# Minibinder replacements against a Flavobacterium DUF11 protein

The target was a DUF11 domain-containing protein from Flavobacterium, possibly a single domain of it.

Target sequence: MITGVSFAQSGSCNATLIVENNGNVRSTPVDGTYYSLILTNNGASTDTFLLSAKNSNSSCANTDGSPTGTNVSLTTNFINSEKSPISEMTLSPGQSVNFYLHITVPTGTPADKWSCNRIMATSKNCTNYSTDTVLHTYVINPVND

Starting minibinder sequence: MRAVYVPRNGEAAIIRVEDIARVKPGPPGIPEELQVITTDGKTYFAYYQTKEERDEVLAELEALL

This is the structural model for those sequences.
């Protein structure tokens, strides 16, 4: 009896979500900013990924140990390279797609505060499979230093 | 008139030195960030591989302003 060799690449889900140039941490003025994102389907089958973002306080710490303080919530919207809103993407095996998260600062948001966002791409093909990245955004104070 | 390219992870812009009002380092927690404030009041953000690289660019721009 040949022990069944399961080819891990067959039918398995695997994806990578990153920020271009590892730019996960940045400042924003009150006008907002953009994060350039890259989603790659490393799986063997075409898959559709649902995009989501949520504010999170539990995973954002400054790497230099400086304090973050109390986080604020920023508004998020996914857009394609033509600035059209998107909520999902379908990728062929090995395909990478560049898209963006538009961050906007709600009126009345305190300055000199951090926001933490978990960005997820959730597979439609595989139950409970997602890939994520974490963004850490600083809201600058427009008052002159 | 000289231009300053805002490199990697920054806004894709070429900014003329005569249009720069000031430059400053980013906040605590982003040691690699450079902020360029133009004469029209807009702020551009540039990100370098290291704080030391950021500091070199900051010093070069301050010498030109």
């Amino acid at each position: 009896m040949i022990t069944g060799v399961s080819f891990a690449q067959s039918g398995s889900c695997n994806a990578t979500l990153i920020v271009e140039n590892n730019g996960n941490v940045r400042s924003t003025p009150v006008d907002g900013t953009y994060y350039s994102l890259i989603l790659t389907n490393n799986g063997a089958s075409t898959d559709t990924f649902l995009l989501s973002a949520k504010n999170s306080n539990s995973s954002c710490a400054n790497t230099d140990g400086s304090p973050t303080g109390t986080n604020v919530s920023l508004t998020t919207n996914f857009i394609n390279s033509e600035k059209s809103p998107i909520s999902e993407m379908t990728l062929s095996p090995g395909q990478s797609v560049n898209f963006y998260l538009h961050i906007t600062v709600p009126t009345g948001t305190p300055a000199d505060k951090w926001s933490c966002n978990r960005i997820m791409a959730t597979s439609k093909n595989c139950t409970n499979y997602s890939t994520d990245t974490v963004l850490h955004t600083y809201v600058i104070n427009p008052v002159n230093d | 008139m000289r231009a300053v390219y805002v490199p990697r992870n920054g806004e894709a812009a070429i900014i003329r030195v005569e249009d720069i009002a000031r430059v400053k380092p980013g906040p605590p927690g982003i040691p690699e960030e450079l902020q360029v404030i133009t004469t029209d009041g807009k702020t551009y953000f540039a990100y370098y591989q290291t704080k030391e690289e950021r500091d070199e660019v900051l010093a070069e721009l301050e010498a030109l302003l």

All structures and binding outcomes here were computed, and none was backed by experiment.

## Step 1: Pro27 and Ile30

The binder received tyrosine in place of Pro27 and histidine in place of Ile30, both in a loop. Pro27 had rested against target Tyr138, and Ile30 against target Val25, Arg26 and Trp114. With these replacements, the binder was predicted to bind far more loosely than the starting design, which remained the baseline.

No reliable bound arrangement emerged. Loss of a close nonpolar fit was a plausible cause, but neither replacement could be blamed alone.

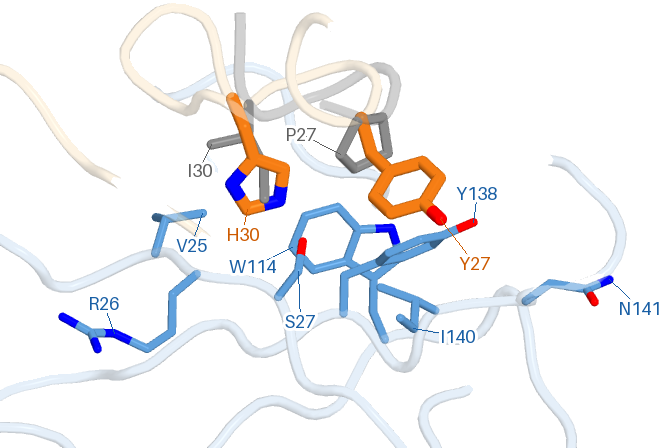
Tyrosine in place of Pro27 and histidine in place of Ile30 near target Val25, Arg26, Trp114 and Tyr138, with old side chains gray, new ones orange and target residues blue. Here and below, any dashes link polar atoms that lie close in one sampled model; the text counts only contacts that most of the models share.

## Step 2: Asn9 and Ile30

Tyrosine went in place of binder Asn9, a loop residue that had only grazed target Arg26, and aspartate in place of Ile30, which had lain against target Val25, Arg26 and Trp114. The predicted effect on affinity was severely detrimental, and the baseline stayed.

The binder could not be placed with confidence. Burying a carboxylate against valine and tryptophan was probably costly, even with an arginine nearby, though the tyrosine may have contributed.

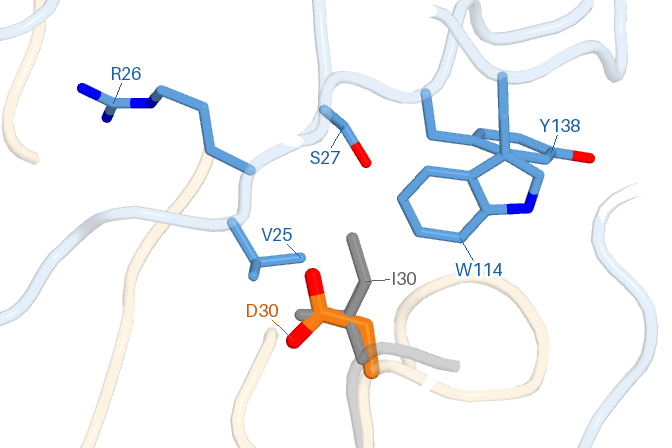
Aspartate in place of Ile30, laid onto the earlier design's pose beside target Val25, Arg26 and Trp114.

## Step 3: Pro27 and Gly29

This step put valine in place of binder Pro27, the neighbour of target Tyr138, and threonine in place of Gly29, whose backbone had hydrogen-bonded to target Asp64 and Ser66. Relative to the baseline, computed affinity was greatly lowered, and the pair was dropped.

The modelled complex was too uncertain to show contacts. Proline restricts a backbone, while glycine permits angles that other residues resist, so either replacement could have reshaped the loop.

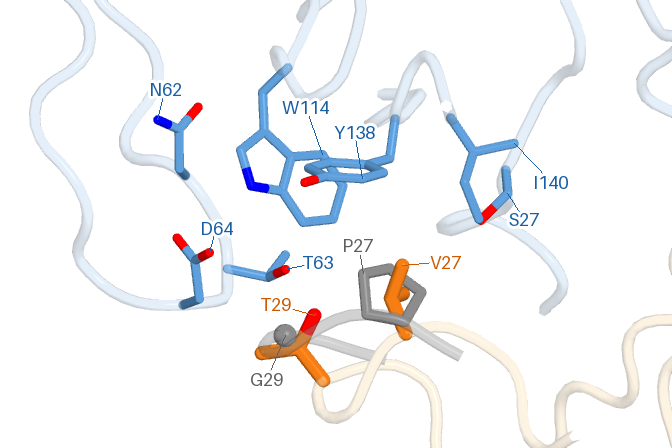
Valine in place of Pro27 and threonine in place of Gly29, with target Thr63, Asp64, Trp114 and Tyr138.

## Step 4: Gln35

Arginine was tried in place of Gln35, on binder strand 4, where the glutamine had brushed target Ser27 and Ile140. This variant was predicted to bind far less tightly than the baseline and was set aside.

It had no dependable pose. The glutamine's faint contacts did not explain so large a loss; perhaps a long, charged side chain could not be accommodated there.

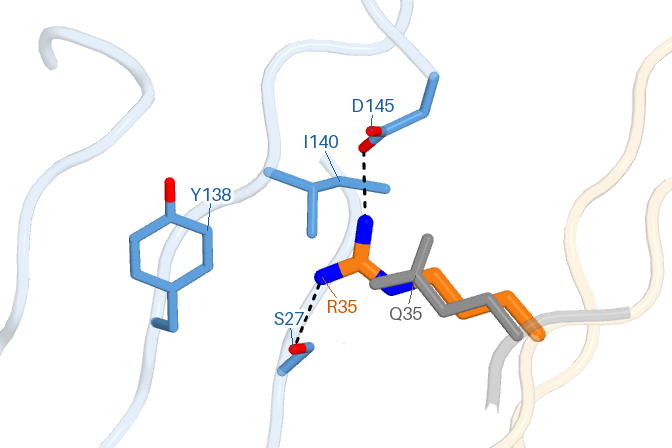
Arginine in place of Gln35, near target Ser27, Tyr138, Ile140 and Asp145.

## Step 5: Asn9 and Gly29

The binder's loops took glutamine in place of Asn9 and methionine in place of Gly29. Asn9 had skimmed target Arg26, and the Gly29 backbone had bonded to target Asp64 and Ser66. According to the prediction, the pair made the binder much worse at holding the target, and neither was kept.

No trustworthy complex resulted. As in step 3, losing glycine may have strained the loop, but its share was not isolated.

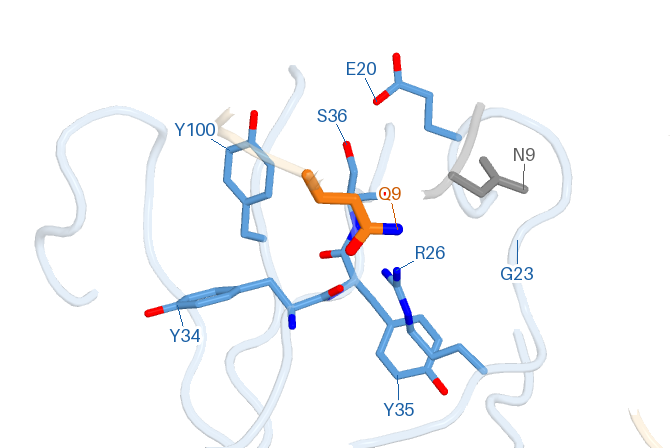
Glutamine in place of Asn9, overlaid on the earlier design's pose near target Arg26, Tyr34 and Tyr35.

## Step 6: Pro27 and Pro28

Glutamine went in place of binder Pro27 and aspartate in place of Pro28. The first of these loop prolines had leaned on target Tyr138; the second had lightly touched target Asn62, Asp64, Ser66 and Trp114. The resulting binder was modelled as binding far more loosely, leaving the baseline unchanged.

Its position on the target was unresolved. Removing both prolines may have slackened the loop, and the aspartate may have repelled target Asp64.

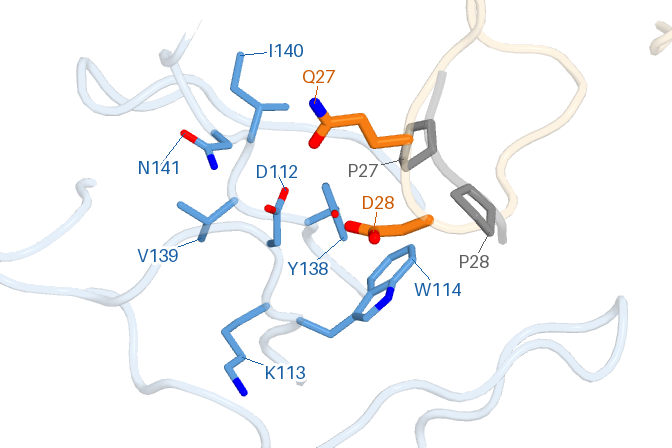
Glutamine in place of Pro27 and aspartate in place of Pro28, laid onto the earlier design's pose near target Lys113, Trp114 and Tyr138.

## Step 7: Arg22 and Gly29

The replacements were tyrosine in place of Arg22, on binder strand 3, and histidine in place of Gly29. Arg22 had hydrogen-bonded to target Asn144, and the glycine backbone to target Asp64 and Ser66. The expected effect on affinity was strongly detrimental, and both were discarded.

Again no convincing pose appeared. The glycine was the shared suspect from steps 3 and 5, although losing the arginine could also have mattered.

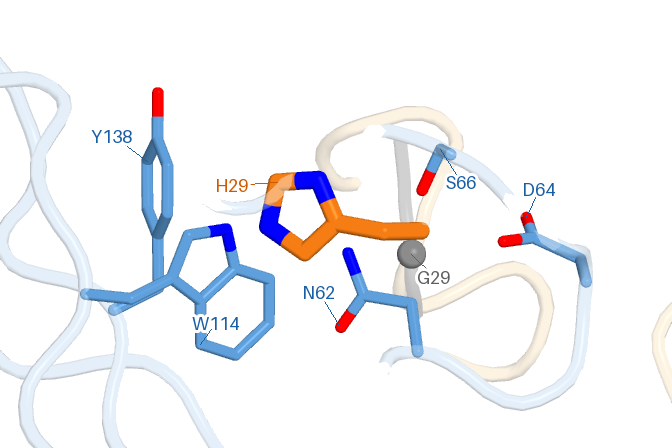
Histidine in place of Gly29, overlaid on the earlier design's pose beside target Asn62, Asp64, Ser66 and Trp114.

## Step 8: Pro7 and Asn9

Tyrosine went in place of Pro7, on binder strand 1, and histidine in place of Asn9. Pro7 had made no lasting target contact, and Asn9 had only grazed target Arg26. Relative to the baseline, predicted affinity was raised, and this variant became the new baseline.

Binder His9 settled against target Asp31, Gly32 and Tyr34. The unchanged binder Arg8 gained packing against target Pro29 and a salt bridge with target Asp31. Tyr7 had no persistent contact, so any benefit from it was probably indirect. This step alone could not divide the credit.

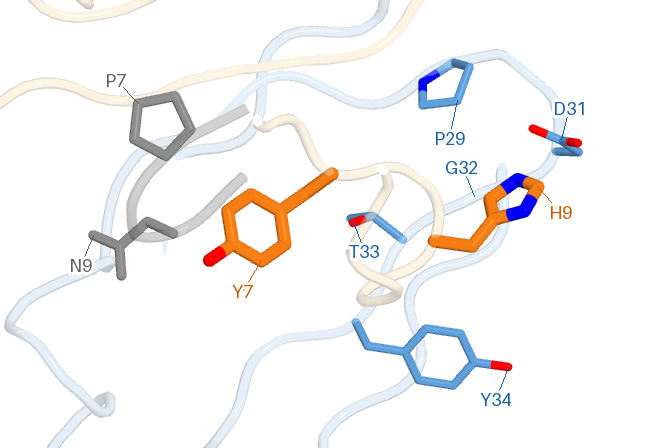
Tyrosine in place of Pro7 and histidine in place of Asn9, with the old binder laid onto the new pose near target Pro29, Asp31, Gly32 and Tyr34.

## Step 9: Ile30

Glutamine was tried in place of binder Ile30, which had nestled against target Val25, Arg26 and Trp114. The variant was computed to bind far less tightly than the baseline and was not carried forward.

Gln30 kept those neighbours and added hydrogen bonds to the target's Arg26 backbone and Ser27, while binder His9 lost its contact with target Asp31. The new bonds apparently did not repay the cost of stripping water from an amide at a site suited to hydrocarbon.

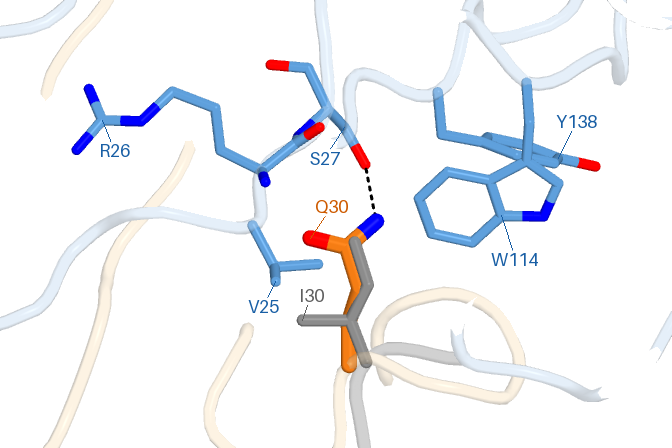
Glutamine in place of Ile30, among target Val25, Arg26, Ser27 and Trp114.

## Step 10: Thr43

On binder strand 5, serine went in place of Thr43, which had rested on target Ile140. According to the prediction, this left the binder about as good at holding the target, and the baseline kept threonine.

Ser43 only brushed target Ile140 and Asp145. The packing supplied by threonine's methyl group therefore seemed to be worth little.

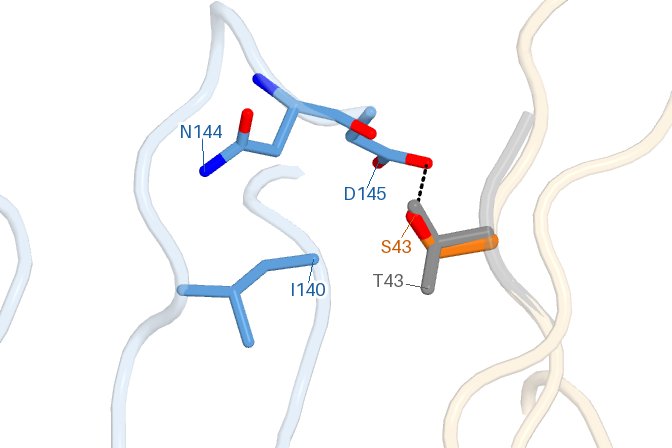
Serine in place of Thr43, near target Ile140, Asn144 and Asp145.

## Step 11: Pro27

Leucine went in place of binder Pro27, which in this baseline had touched both Trp114 and Tyr138 of the target. With leucine, the binder was predicted to bind more loosely, so proline stayed.

Leu27 retained Tyr138 but not Trp114. Elsewhere, binder Lys24 gained contact with target Asp145, and the binder's Gly29 backbone bonded to target Thr63. These gains did not compensate, suggesting that proline's compact ring better suited the aromatic surface or the loop's shape.

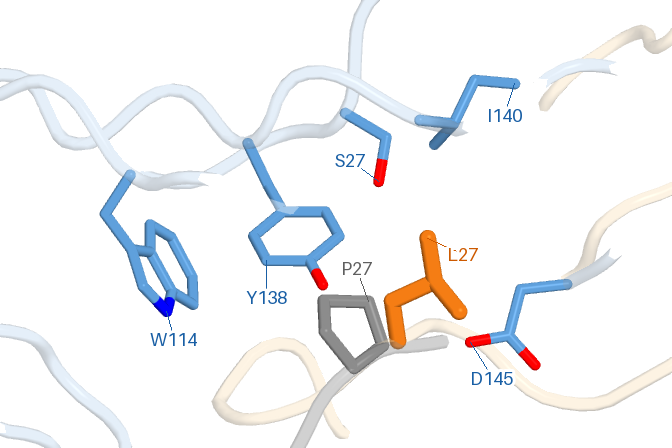
Leucine in place of Pro27, with target Trp114, Tyr138, Ile140 and Asp145.

## Step 12: Phe45

Leucine was placed on binder strand 5 in place of Phe45, whose ring had covered target Ser27, Pro29 and Ile140. The modelled effect on affinity was detrimental, and the replacement was dropped.

Leu45 reached only Ser27. Binder Gln35 picked up contact with target Ile140, but binder Arg8 came away from target Pro29. The smaller side chain probably could not span the surface that the flat ring had buried.

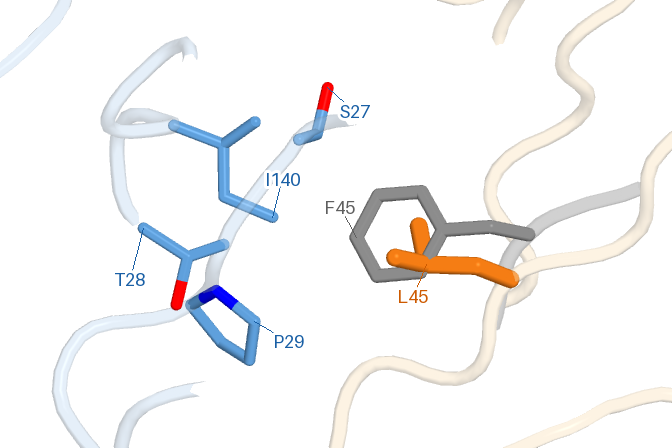
Leucine in place of Phe45, facing target Ser27, Thr28, Pro29 and Ile140.

## Step 13: Glu11

Asparagine went in place of Glu11, a residue on binder strand 2 without any stable target contact. Relative to the baseline, expected affinity was neither clearly raised nor lowered, and glutamate was retained.

Asn11 also found no consistent partner, so the negative charge here appeared unimportant to the interface.

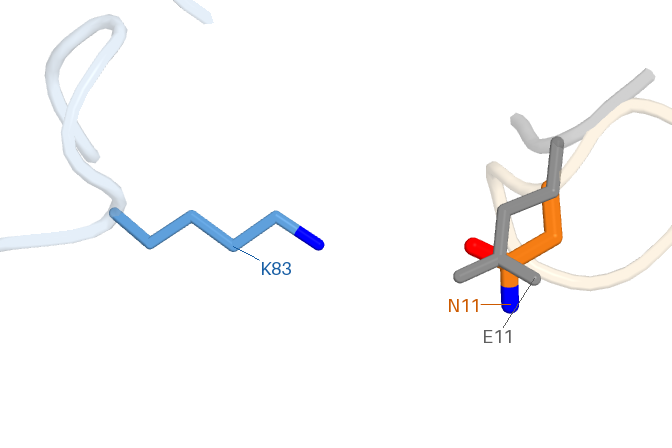
Asparagine in place of Glu11, shown with target Lys83.

## Step 14: His9

Asparagine went in place of binder His9, restoring the starting residue while Tyr7 remained. The histidine had lain against target Asp31, Gly32 and Tyr34. This variant was predicted to bind more tightly than the baseline and took over that role.

Asn9 packed against target Asp31 and Gly32 and hydrogen-bonded to the target's Asp31 and Thr33 backbones and to its His102. The binder's Gly29 backbone also gained a bond to target Thr63. The small amide, both donor and acceptor, likely matched this polar edge better than a ring. Since Asn9 had scarcely reached the target at the start, the replacement at position 7 seemed to have made these bonds possible.

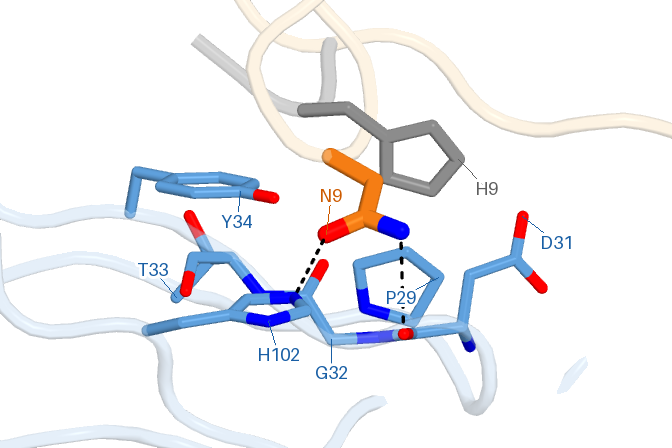
Asparagine in place of His9, beside target Asp31, Gly32, Thr33, Tyr34 and His102.

## Step 15: Ile30

Valine was tried in place of binder Ile30, shortening the side chain that had met target Val25, Arg26 and Trp114. According to the prediction, it made the binder worse at holding the target, and isoleucine stayed.

Val30 no longer reached Trp114, although binder Pro27 now did. Hydrogen bonds from binder Gly29 to target Thr63 and from binder Tyr47 to the target's Ser27 backbone disappeared. Together with step 9, this suggested that the site needed both nonpolar character and isoleucine's length.

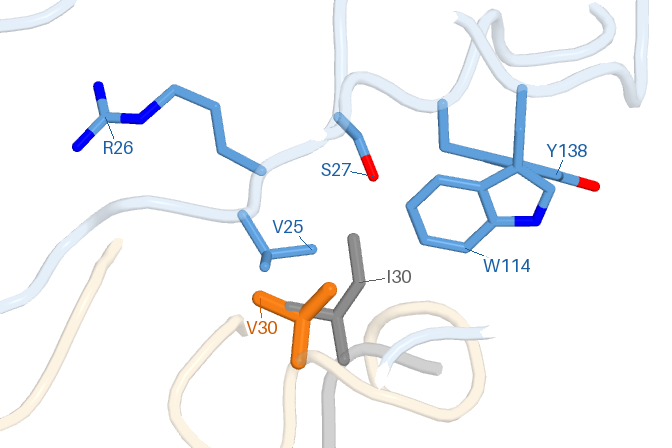
Valine in place of Ile30, with target Val25, Arg26, Ser27 and Trp114.

## Step 16: Gly29 and Gln35

The binder received leucine in place of Gly29, whose backbone had bonded to target Thr63, and histidine in place of Gln35, which had skimmed target Ser27 and Ile140. With both, it was computed to bind far more loosely, and the baseline stood.

Leu29 pressed against target Thr63 and Asp64 without the backbone bond, while His35 stayed marginal. Binder Glu33 gained packing on target Ser27, but binder Tyr47 lost its bond to that residue's backbone. Bulk at position 29 may have shifted the loop, though step 4 had shown that position 35 could be sensitive too.

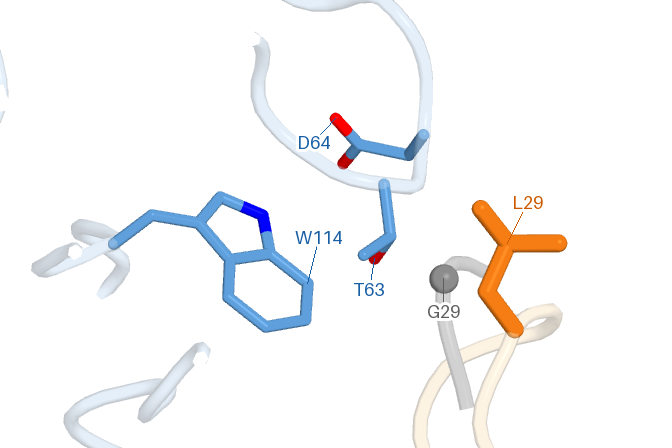
Leucine in place of Gly29, next to target Thr63, Asp64 and Trp114.

## Step 17: Glu33

On binder strand 4, aspartate went in place of Glu33, which had hydrogen-bonded to both the backbone and side chain of target Ser27. The predicted effect on affinity was severely detrimental, so glutamate was kept.

No credible bound structure was obtained. Aspartate carries the same charge on a shorter arm, so reach to Ser27 was probably what mattered.

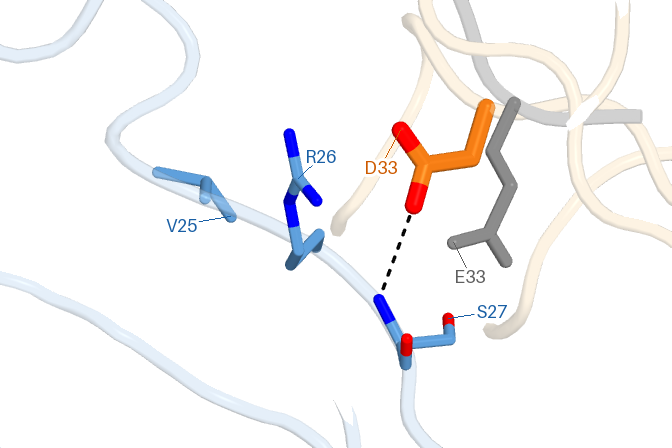
Aspartate in place of Glu33, near target Val25, Arg26 and Ser27.

## Step 18: Arg22 and Phe45

Glutamate went in place of binder Arg22, which by now had no regular target contact, and leucine in place of Phe45, which had spanned target Ser27, Pro29 and Ile140. Relative to the baseline, modelled affinity was lowered, and neither was adopted.

Glu22 likewise found no partner, and Leu45 touched Ser27 and Ile140 but missed Pro29. Binder Pro27 gained contact with target Trp114, while binder Gly29 lost its bond to target Thr63. Leucine was the likelier cause, having lost Pro29 and fared worse on its own in step 12.

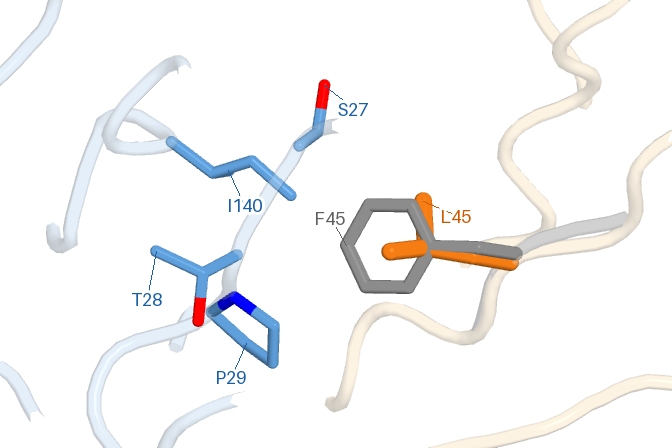
Leucine in place of Phe45, alongside target Ser27, Thr28, Pro29 and Ile140.

## The resulting design

The best design came from step 14: MRAVYVYRNGEAAIIRVEDIARVKPGPPGIPEELQVITTDGKTYFAYYQTKEERDEVLAELEALL

It had a confidently modelled interface and was predicted to bind far better than the start. The only difference was tyrosine in place of Pro7, which isolated that replacement as the source of the gain. Its own contacts offered no explanation; removing proline from a strand may have let binder Arg8 and Asn9 engage the target.

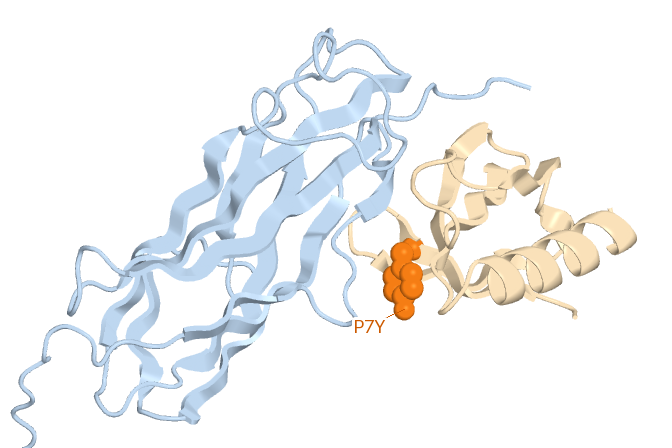
The whole final complex, with the target pale blue, the binder pale orange and Tyr7, the side chain differing from the start, as orange spheres.

## What this target wanted from a binder

The predictions favored an interface built around the target strand carrying Val25, Arg26 and Ser27. Binder position 30 needed a nonpolar side chain long enough to reach target Trp114, and position 33 needed glutamate's reach to target Ser27. Position 45 did best with an aromatic ring spanning target Ser27, Pro29 and Ile140. Binder Tyr47, never replaced, lay against target Arg26 and bonded to the Ser27 backbone.

Around this core, the predictions favored proline at binder position 27, against target Tyr138, and apparently glycine at 29, although it was never replaced alone. They preferred tyrosine to proline at binder position 7, with Arg8 paired to target Asp31 and a small amide at position 9 bonding to the target's backbone and His102.

The changes to avoid were polar or shorter side chains at binder position 30, a shorter acid at 33, leucine at 27 or 45, arginine at 35, and probably added bulk at 29. Asparagine at 11 and serine at 43 made little predicted difference.